# Reading mutations at the interface of a NUDIX hydrolase minibinder

The starting design is an 85-residue minibinder that lays two helices against a NUDIX hydrolase from a Spirochaetota bacterium, possibly one domain of the protein. All structures and binding outcomes here come from computation, not measurement.

Target sequence: MRFELSHKKIRIRVAGLVVEENKILMIAHKKGGEIYWLLPGGGVEYQESLDEALKREFFEELGLAVEVGDIALIADSIEPHGKRHIINIVFWCYLLNKSIRLGDEKILYDFSFKPVSELADIVMYPPLNEYIIQLLQNKNERIYKGSLWIP

Starting design: QRSQSAAERQRLLKLAAFFQEMVMRLKSKIADLRAELRAIRAESDSSEDDDDEARRLKKRIKRLKKEMERAMEMLGSVIEELANQ

The two are predicted to dock like this:
């Protein structure tokens, strides 16, 4: 019997909430024929600050330069009995340029400015839909939204 | 063309600063990864783990160089636009 040395790790993912003309900038990933939508962002790397990671991800994914504002929300993504444990930190972000170029990563499939009115019907990872809607309606003052369950 | 507003010029200056910092950070990361790669090569007994790590480092360096080139192109474009104001 081998003693288990598995190291389950908590990851920190930063994401940017860019709102323009009542639309939200989102990217799409395609994996295994499935398409799902995300806020632009990604994992924080060793010796990288949160805003540095977010600026890097916006440039890599979309060719965009951003100013990073205040934290908009924080939520956990914890897969029950699973491998994923992510702390999601979402920042308000403001575009410095608007000439979008989709990055070269294979999983990166598309981008779109999604109307806020359609947000509840979008398959989003993590499923921040209602939290973002409440934020934009000024209805939920708590920054920490608790733990998300992803079936 | 009529000059851009003061707000537009300030946006371009922020863009230049963003891309300049991006280039500097990517350059520093590449230098660090190159130093790590040299250390693996100098100590290697051709173990399979060392070869795999070297391949991962080389791929990462290549990706970062491509991103740095893109950032340098964007910086150059912004500087040219500022000069034409």
């Amino acid at each position: 019997m081998r003693f288990e040395l598995s190291h389950k790790k908590i990851r920190i993912r930063v994401a940017g909430l860019v709102v323009e003309e009542n639309k939200i900038l989102m990217i799409a990933h395609k994996k295994g024929g499935e398409i799902y939508w995300l806020l632009p962002g990604g994992g924080v790397e060793y010796q990288e600050s949160l805003d540095e990671a977010l600026k890097r991800e916006f440039f890599e994914e979309l060719g965009l330069a951003v100013e990073v504002g205040d934290i908009a929300l924080i939520a956990d993504s914890i897969e029950p009995h699973g491998k994923r444990h992510i702390i999601n930190i979402v920042f308000w972000c403001y575009l410095l340029n608007k000439s979008i170029r989709l990055g070269d990563e294979k999983i990166l499939y598309d981008f779109s400015f999604k109307p806020v009115s359609e947000l509840a019907d979008i398959v989003m990872y993590p499923p921040l839909n209602e939290y973002i809607i409440q934020l934009l309606q000024n209805k939920n003052e708590r920054i920490y939204k608790g733990s998300l369950w992803i079936p | 063309q009529r000059s851009q507003s003061a707000a537009e010029r300030q946006r371009l200056l922020k863009l230049a600063a963003f891309f300049q910092e991006m280039v500097m950070r990517l350059k520093s990361k590449i230098a660090d990864l190159r130093a790590e790669l040299r250390a693996i090569r100098a100590e290697s007994d051709s173990s399979e783990d060392d070869d795999d790590e070297a391949r991962r480092l080389k791929k990462r360096i290549k990706r970062l160089k491509k991103e740095m080139e893109r950032a340098m192109e964007m910086l150059g474009s912004v500087i040219e636009e500022l000069a034409n104001q």

On binder helix 1, Arg11, Lys14 and Leu15 meet target Leu96, Phe18 lies against target Lys55 and Ala65, and Phe19 and Met22 touch target Phe59. Helix 2 reaches the same ring with Arg70, Ala71 and Met74. Binder Lys14, Arg25, Lys29, Arg60, Lys66 and Arg70 form salt bridges with acidic target residues.

Each candidate is compared with the parent, the best design so far. Residues belong to the binder unless marked as the target's.

## Candidate 1

Is a colleague right to expect weaker binding from Arg70Glu with Ala71Lys?

Result: Yes, predicted binding is far weaker. On helix 2, Glu70 loses arginine's contact with target Phe59 and its salt bridge to target Asp104, which an acid would probably repel. Lys71 still touches the ring, while Leu15 leaves target Leu96 and Asn97.

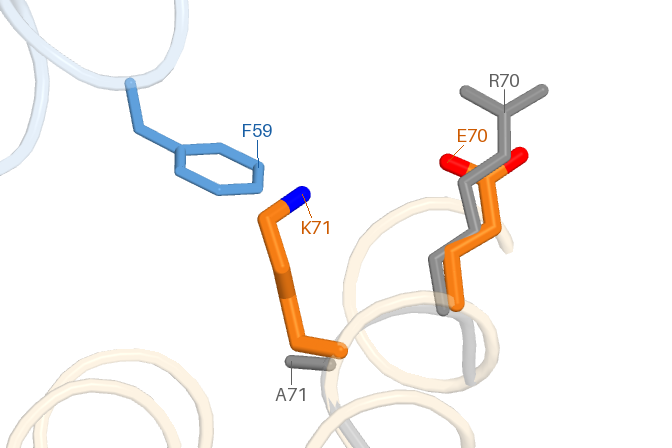
Arg70Glu and Ala71Lys by target Phe59, with the old binder overlaid on the new pose (old side chains gray, new orange, target blue). The close-ups each come from a single predicted structure, whose polar contacts are dashed; a bond that most other predictions lack is treated as absent in the text.

## Candidate 2

Would dropping Lys14Arg with Lys66Arg mean missing a better binder?

Result: No, predicted binding is about the same. Arg14 keeps the contacts with target Glu67 and Leu96, and Arg66 still pairs with target Asp104. Either positive side chain seems to serve.

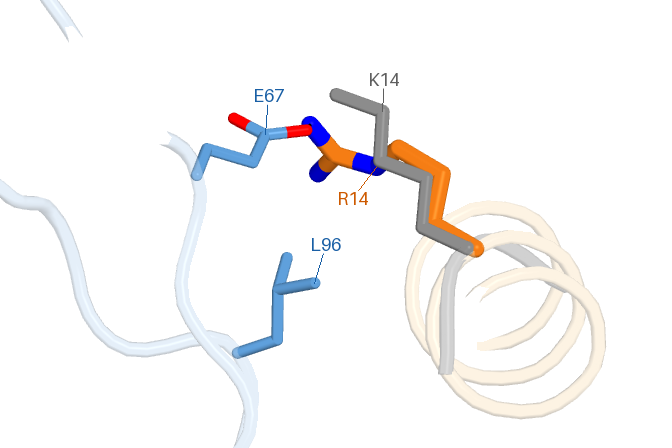
Lys14Arg with target Glu67 and Leu96.

## Candidate 3

With Phe18Val, Ser28Trp and Glu67Phe, does the binder hold on as well as before?

Result: No, its predicted hold is much poorer. Val18 keeps target Ala65 but loses target Lys55, perhaps because it is too short. Trp28 on helix 1 finds no partner, and Phe67 touches target Glu60 as glutamate did. Arg70 also loses its salt bridge.

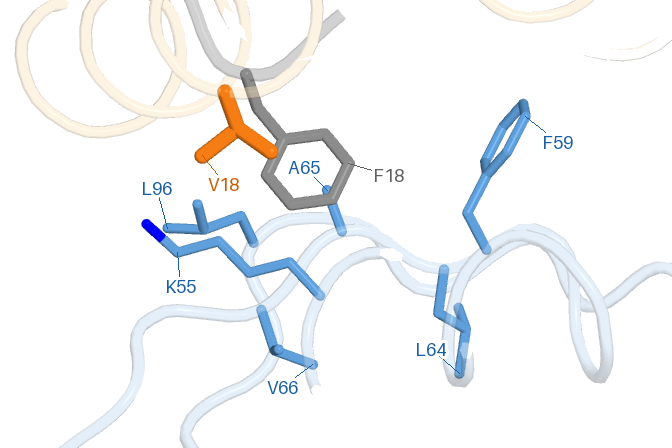
Phe18Val with target Lys55, Phe59 and Ala65.

## Candidate 4

Are Phe18Leu, Phe19Asn and Met74Leu likely to weaken binding, as a colleague suspects?

Result: Yes, the prediction is far worse, and no reliable arrangement of the complex emerges. The original residues covered target Lys55, Phe59 and Ala65. Removing two adjacent rings may strip too much nonpolar surface, but there are no trustworthy new contacts to check.

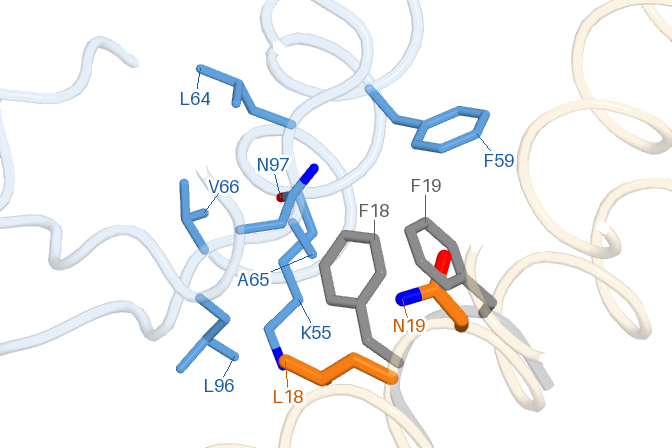
Phe18Leu and Phe19Asn with target Lys55, Phe59 and Ala65.

## Candidate 5

Would skipping Arg11Ile with Arg25Asp cost us a stronger binder?

Result: No, predicted binding declines. Ile11 loses the hydrogen bond to the backbone of target Leu96 and only grazes that residue. Asp25 replaces a salt bridge to target Glu52 with a probably repulsive pairing of acids.

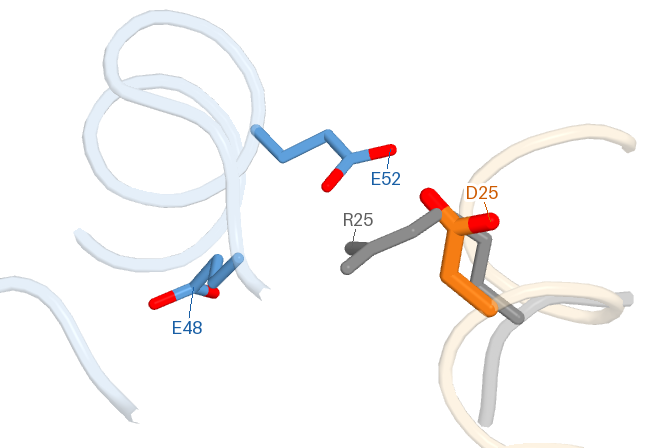
Arg25Asp with target Glu48 and Glu52.

## Candidate 6

Does the binder keep its grip with Phe19Leu and Arg25Tyr?

Result: Yes, it is predicted to hold about equally well. Leu19 keeps target Phe59 but loses target Ala65. Tyr25 gives up the salt bridge, yet lies against target Glu48, Glu52 and Arg56 and hydrogen-bonds to the first, which may compensate.

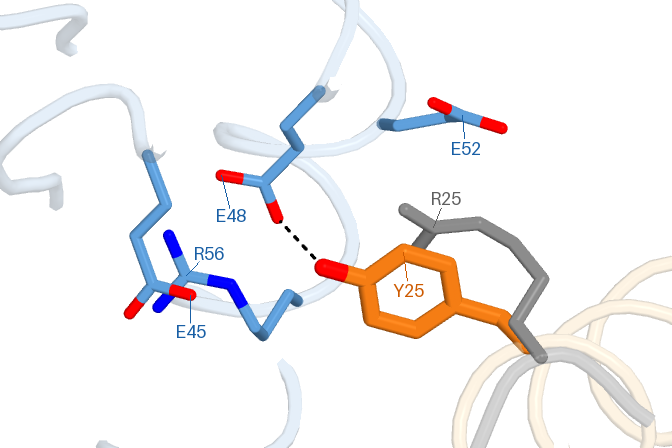
Arg25Tyr with target Glu48, Glu52 and Arg56.

## Candidate 7

A colleague expects Phe19Pro, Arg60Tyr and Glu67Ala to bind more poorly. Do they?

Result: Yes, predicted binding falls sharply. Pro19 loses target Phe59 and Ala65, and proline may distort helix 1. The binder shifts, neither Tyr60 nor Lys29 forms a salt bridge to target Glu45, and Ala67 leaves target Glu60, merely brushing target Phe59.

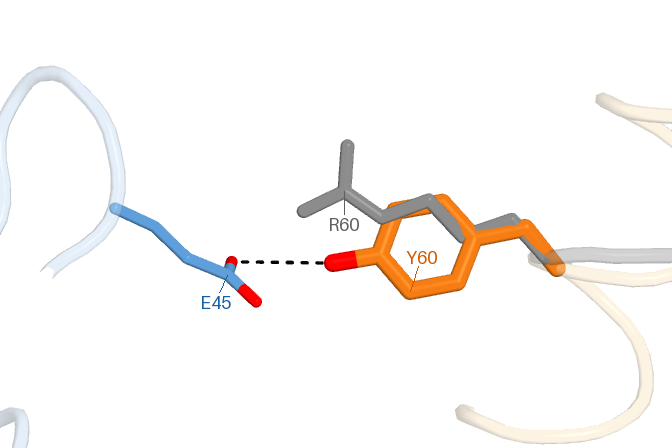
Arg60Tyr with target Glu45.

## Candidate 8

Would setting aside Leu15Tyr, Phe18Gly and Glu67His overlook an improvement?

Result: No, predicted binding is far weaker, with no dependable placement of the binder. Gly18 has no side chain to cover target Lys55 and Ala65, and glycine tends to destabilize helices. What Tyr15 and His67 contribute is unclear.

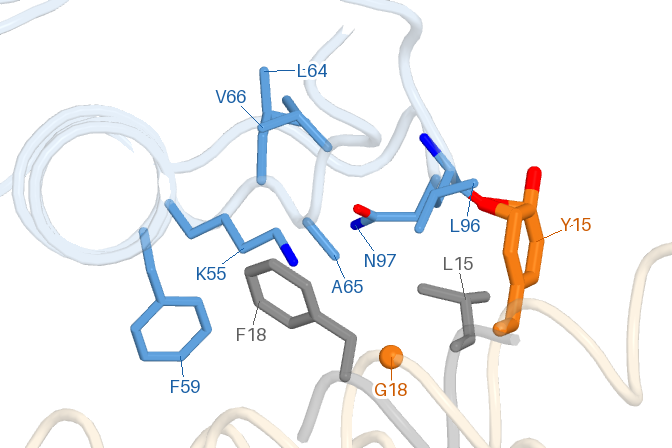
Leu15Tyr and Phe18Gly with target Lys55, Ala65, Leu96 and Asn97.

## Candidate 9

Is the hold on the target maintained with Met22Leu and Lys29Ile?

Result: Yes, the prediction is comparable. Leu22 keeps target Phe59 and adds target Arg56. Ile29 rests on target Glu45 without a salt bridge, but no longer brings a positive charge near target Arg56. These effects may cancel.

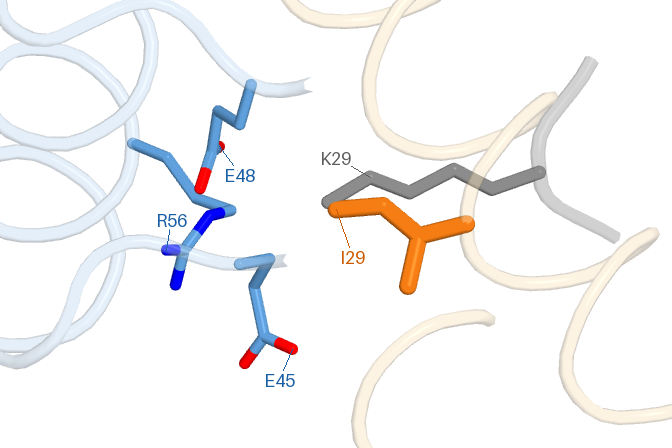
Lys29Ile with target Glu45, Glu48 and Arg56.

## Candidate 10

Do Leu15Met and Glu67Phe weaken binding, as a colleague believes?

Result: No, predicted binding is stronger, and this becomes the parent. Met15 keeps leucine's contacts with target Leu96 and Asn97. Phe67 now touches target Phe59 as well as target Glu60, and Phe18 also reaches the ring. Fuller burial of that ring may explain the gain, although neither mutation is tested alone. In candidate 3, Phe67 accompanies Val18 and lacks this contact.

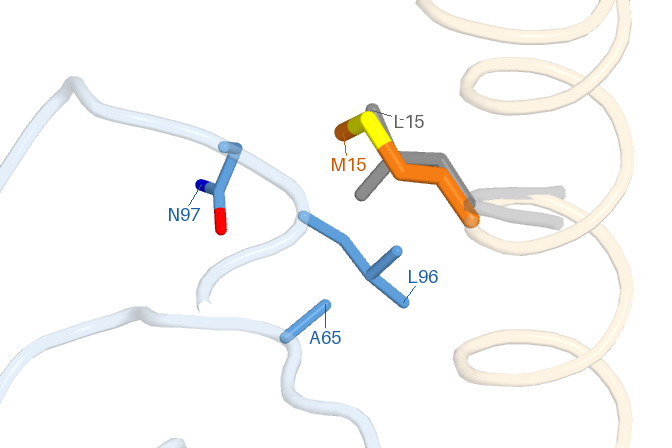
Leu15Met with target Ala65, Leu96 and Asn97.

## Candidate 11

If we discard Phe18His, Met22Gln and Asp49Gln, do we lose a better binder?

Result: No, predicted binding drops steeply. His18 keeps target Lys55 and Ala65 but loses target Phe59 and Val66. Gln22 trades its packing for a hydrogen bond to the backbone of target Lys55, and Phe67 also leaves target Phe59. Position 49 on helix 2 stays out of contact. Polar side chains appear to suit this patch poorly.

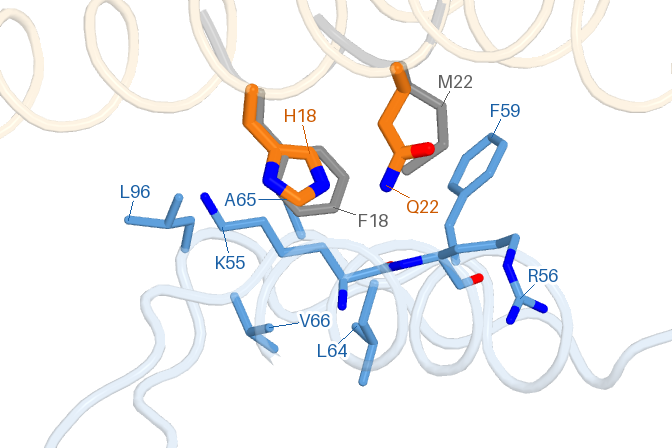
Phe18His and Met22Gln with target Lys55, Arg56, Phe59 and Val66.

## Candidate 12

Does the binder hold as firmly with Glu21Leu, Lys29Met and Arg60Leu?

Result: No, the modelled hold is far weaker. None of the new side chains makes steady contact. Glu21's salt bridge to target Lys55 disappears, as do both bridges to target Glu45. Candidate 9 tolerates losing one of these, so the combined loss may be what matters.

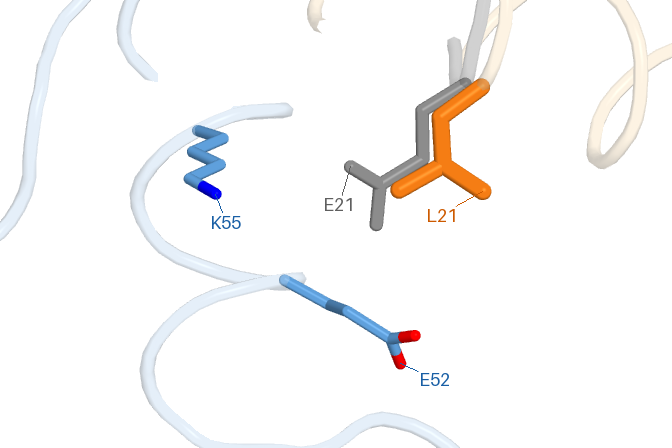
Glu21Leu with target Glu52 and Lys55.

## Candidate 13

Should we share a colleague's view that Leu26Tyr, Glu43Ser and Arg70Leu will bind more poorly?

Result: No, predicted binding improves, making this the new parent. Where Leu26 on helix 1 had no steady partner, Tyr26 meets target Phe59 and hydrogen-bonds to target Glu60. Leu70 gives up the bridge to target Asp104 but packs against target Phe59 and Arg101, without arginine's charge conflict with the latter. Arg63 now pairs with target Asp104. Ser43, in the loop, makes no steady contact. Tyr26 and Leu70 are plausible contributors, though neither is isolated.

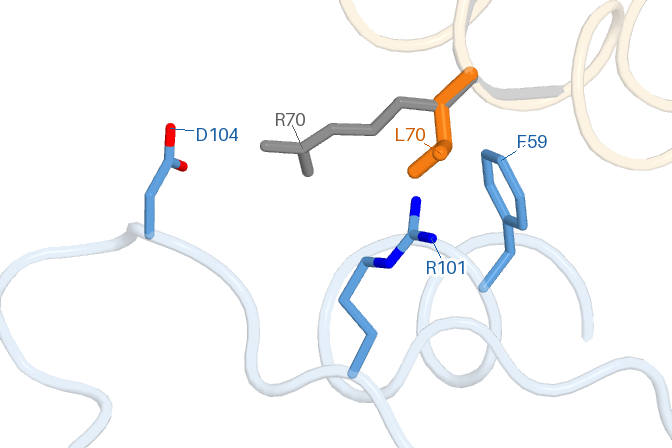
Arg70Leu with target Phe59, Arg101 and Asp104.

## Candidate 14

Would leaving out Ala6Pro with Phe19Tyr sacrifice a gain?

Result: No, predicted binding is similar. Position 6, early in helix 1, stays clear of the target. Tyr19 keeps target Phe59 and Ala65, so the extra hydroxyl seems tolerated.

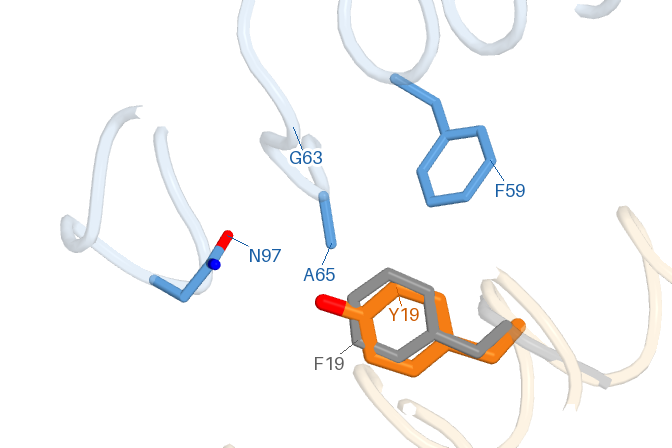
Phe19Tyr with target Phe59 and Ala65.

## Candidate 15

Does the grip stay as good with Phe18Leu and Leu70Phe?

Result: No, it is predicted to be much worse. Leu18 loses all of phenylalanine's packing and only skims target Leu96. Phe70 keeps target Phe59 and exchanges target Arg101 for target Gly63, Leu64 and Ala65, while Tyr26 leaves the ring. A ring at 70 apparently cannot replace the one at 18.

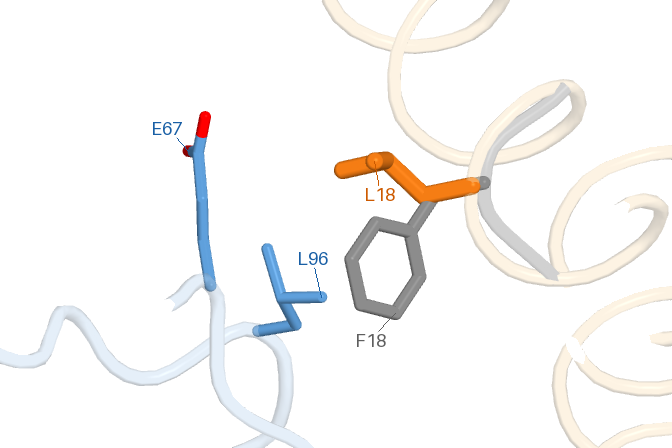
Phe18Leu with target Glu67 and Leu96, the old binder overlaid on the new pose.

## Candidate 16

A colleague predicts weaker binding for Phe19Tyr, Arg25Trp and Arg63Lys. Is that borne out?

Result: No, computed binding is comparable. Tyr19 again keeps its partners. Trp25 trades its salt bridge for packing against target Glu48, Glu52 and Arg56, plus a hydrogen bond to the first. Lys63 on helix 2 retains the bridge to target Glu105 but loses that to target Asp104.

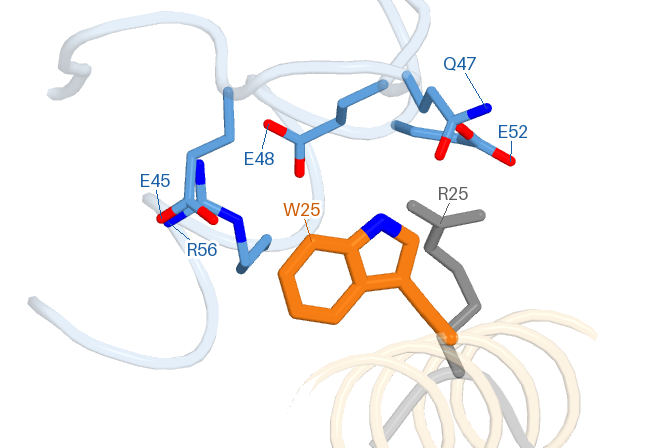
Arg25Trp with target Glu48, Glu52 and Arg56.

## Candidate 17

Would passing over Arg11Leu, Lys29Asp and Phe67Glu mean missing a tighter binder?

Result: No, predicted binding weakens. Leu11 touches target Leu96 without the backbone hydrogen bond, and Asp29 loses lysine's bridges to target Glu45 and Glu48. Glu67 puts an acid beside target Glu60, and both it and Leu70 lose target Phe59. Any of these changes could contribute.

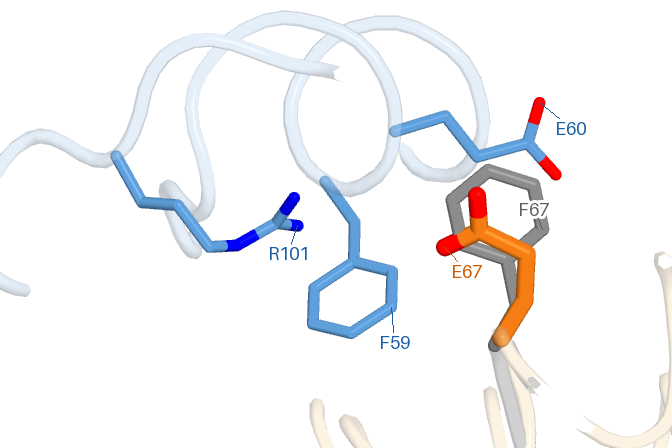
Phe67Glu with target Phe59, Glu60 and Arg101.

## Candidate 18

With Met22Leu, Arg25Trp and Arg63Lys, does the binder hold on just as well?

Result: Yes, the prediction is about the same. Leu22 sits against target Arg56 and Phe59, which methionine only brushed. Trp25 repeats its earlier contacts and adds target Glu45, while Lys63 bridges only to target Glu105. The added packing may simply offset the lost salt bridges.

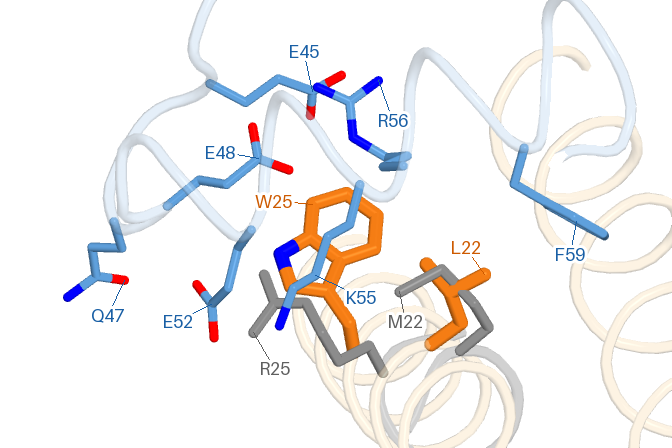
Arg25Trp and Met22Leu with target Glu45, Glu48, Glu52, Arg56 and Phe59.

## What this target wants

The best design is candidate 13, which carries Leu15Met, Leu26Tyr, Glu43Ser, Glu67Phe and Arg70Leu. It has a confidently modelled interface and is predicted to bind better than the starting design.

Final design: QRSQSAAERQRLLKMAAFFQEMVMRYKSKIADLRAELRAIRASSDSSEDDDDEARRLKKRIKRLKKFMELAMEMLGSVIEELANQ

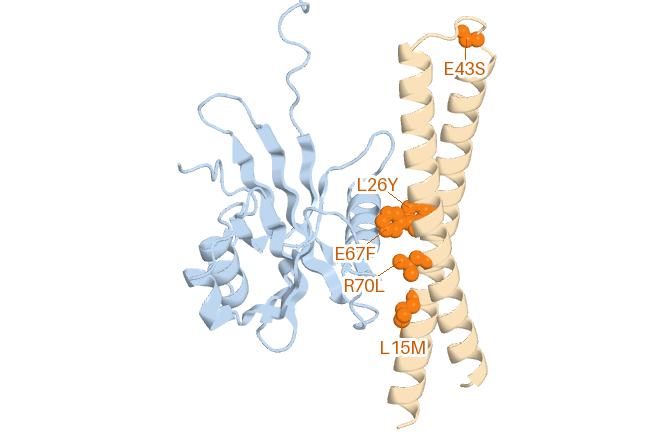
The final complex, with the target pale blue, the binder pale orange and side chains that differ from the start as orange spheres.

The predictions favor surrounding target Phe59 with nonpolar and aromatic side chains: Phe18, Phe19, Tyr26, Phe67 and Leu70, with Ala71 alongside. Phe18 looks especially important, since every candidate replacing it fares far worse, although always with other mutations present. Position 19 accepts leucine or tyrosine, and 22 accepts methionine or leucine.

Around this core, the predictions favor Arg11 and Met15 against target Leu96, and positive residues at 14, 63 and 66 facing target acids. Position 25 accepts arginine or a large ring that can hydrogen-bond, and 29 accepts lysine or isoleucine.

The predictions argue against acids at 25, 29, 67 and 70, against polar residues, glycine or proline in the core of helix 1, and against removing several salt bridges at once.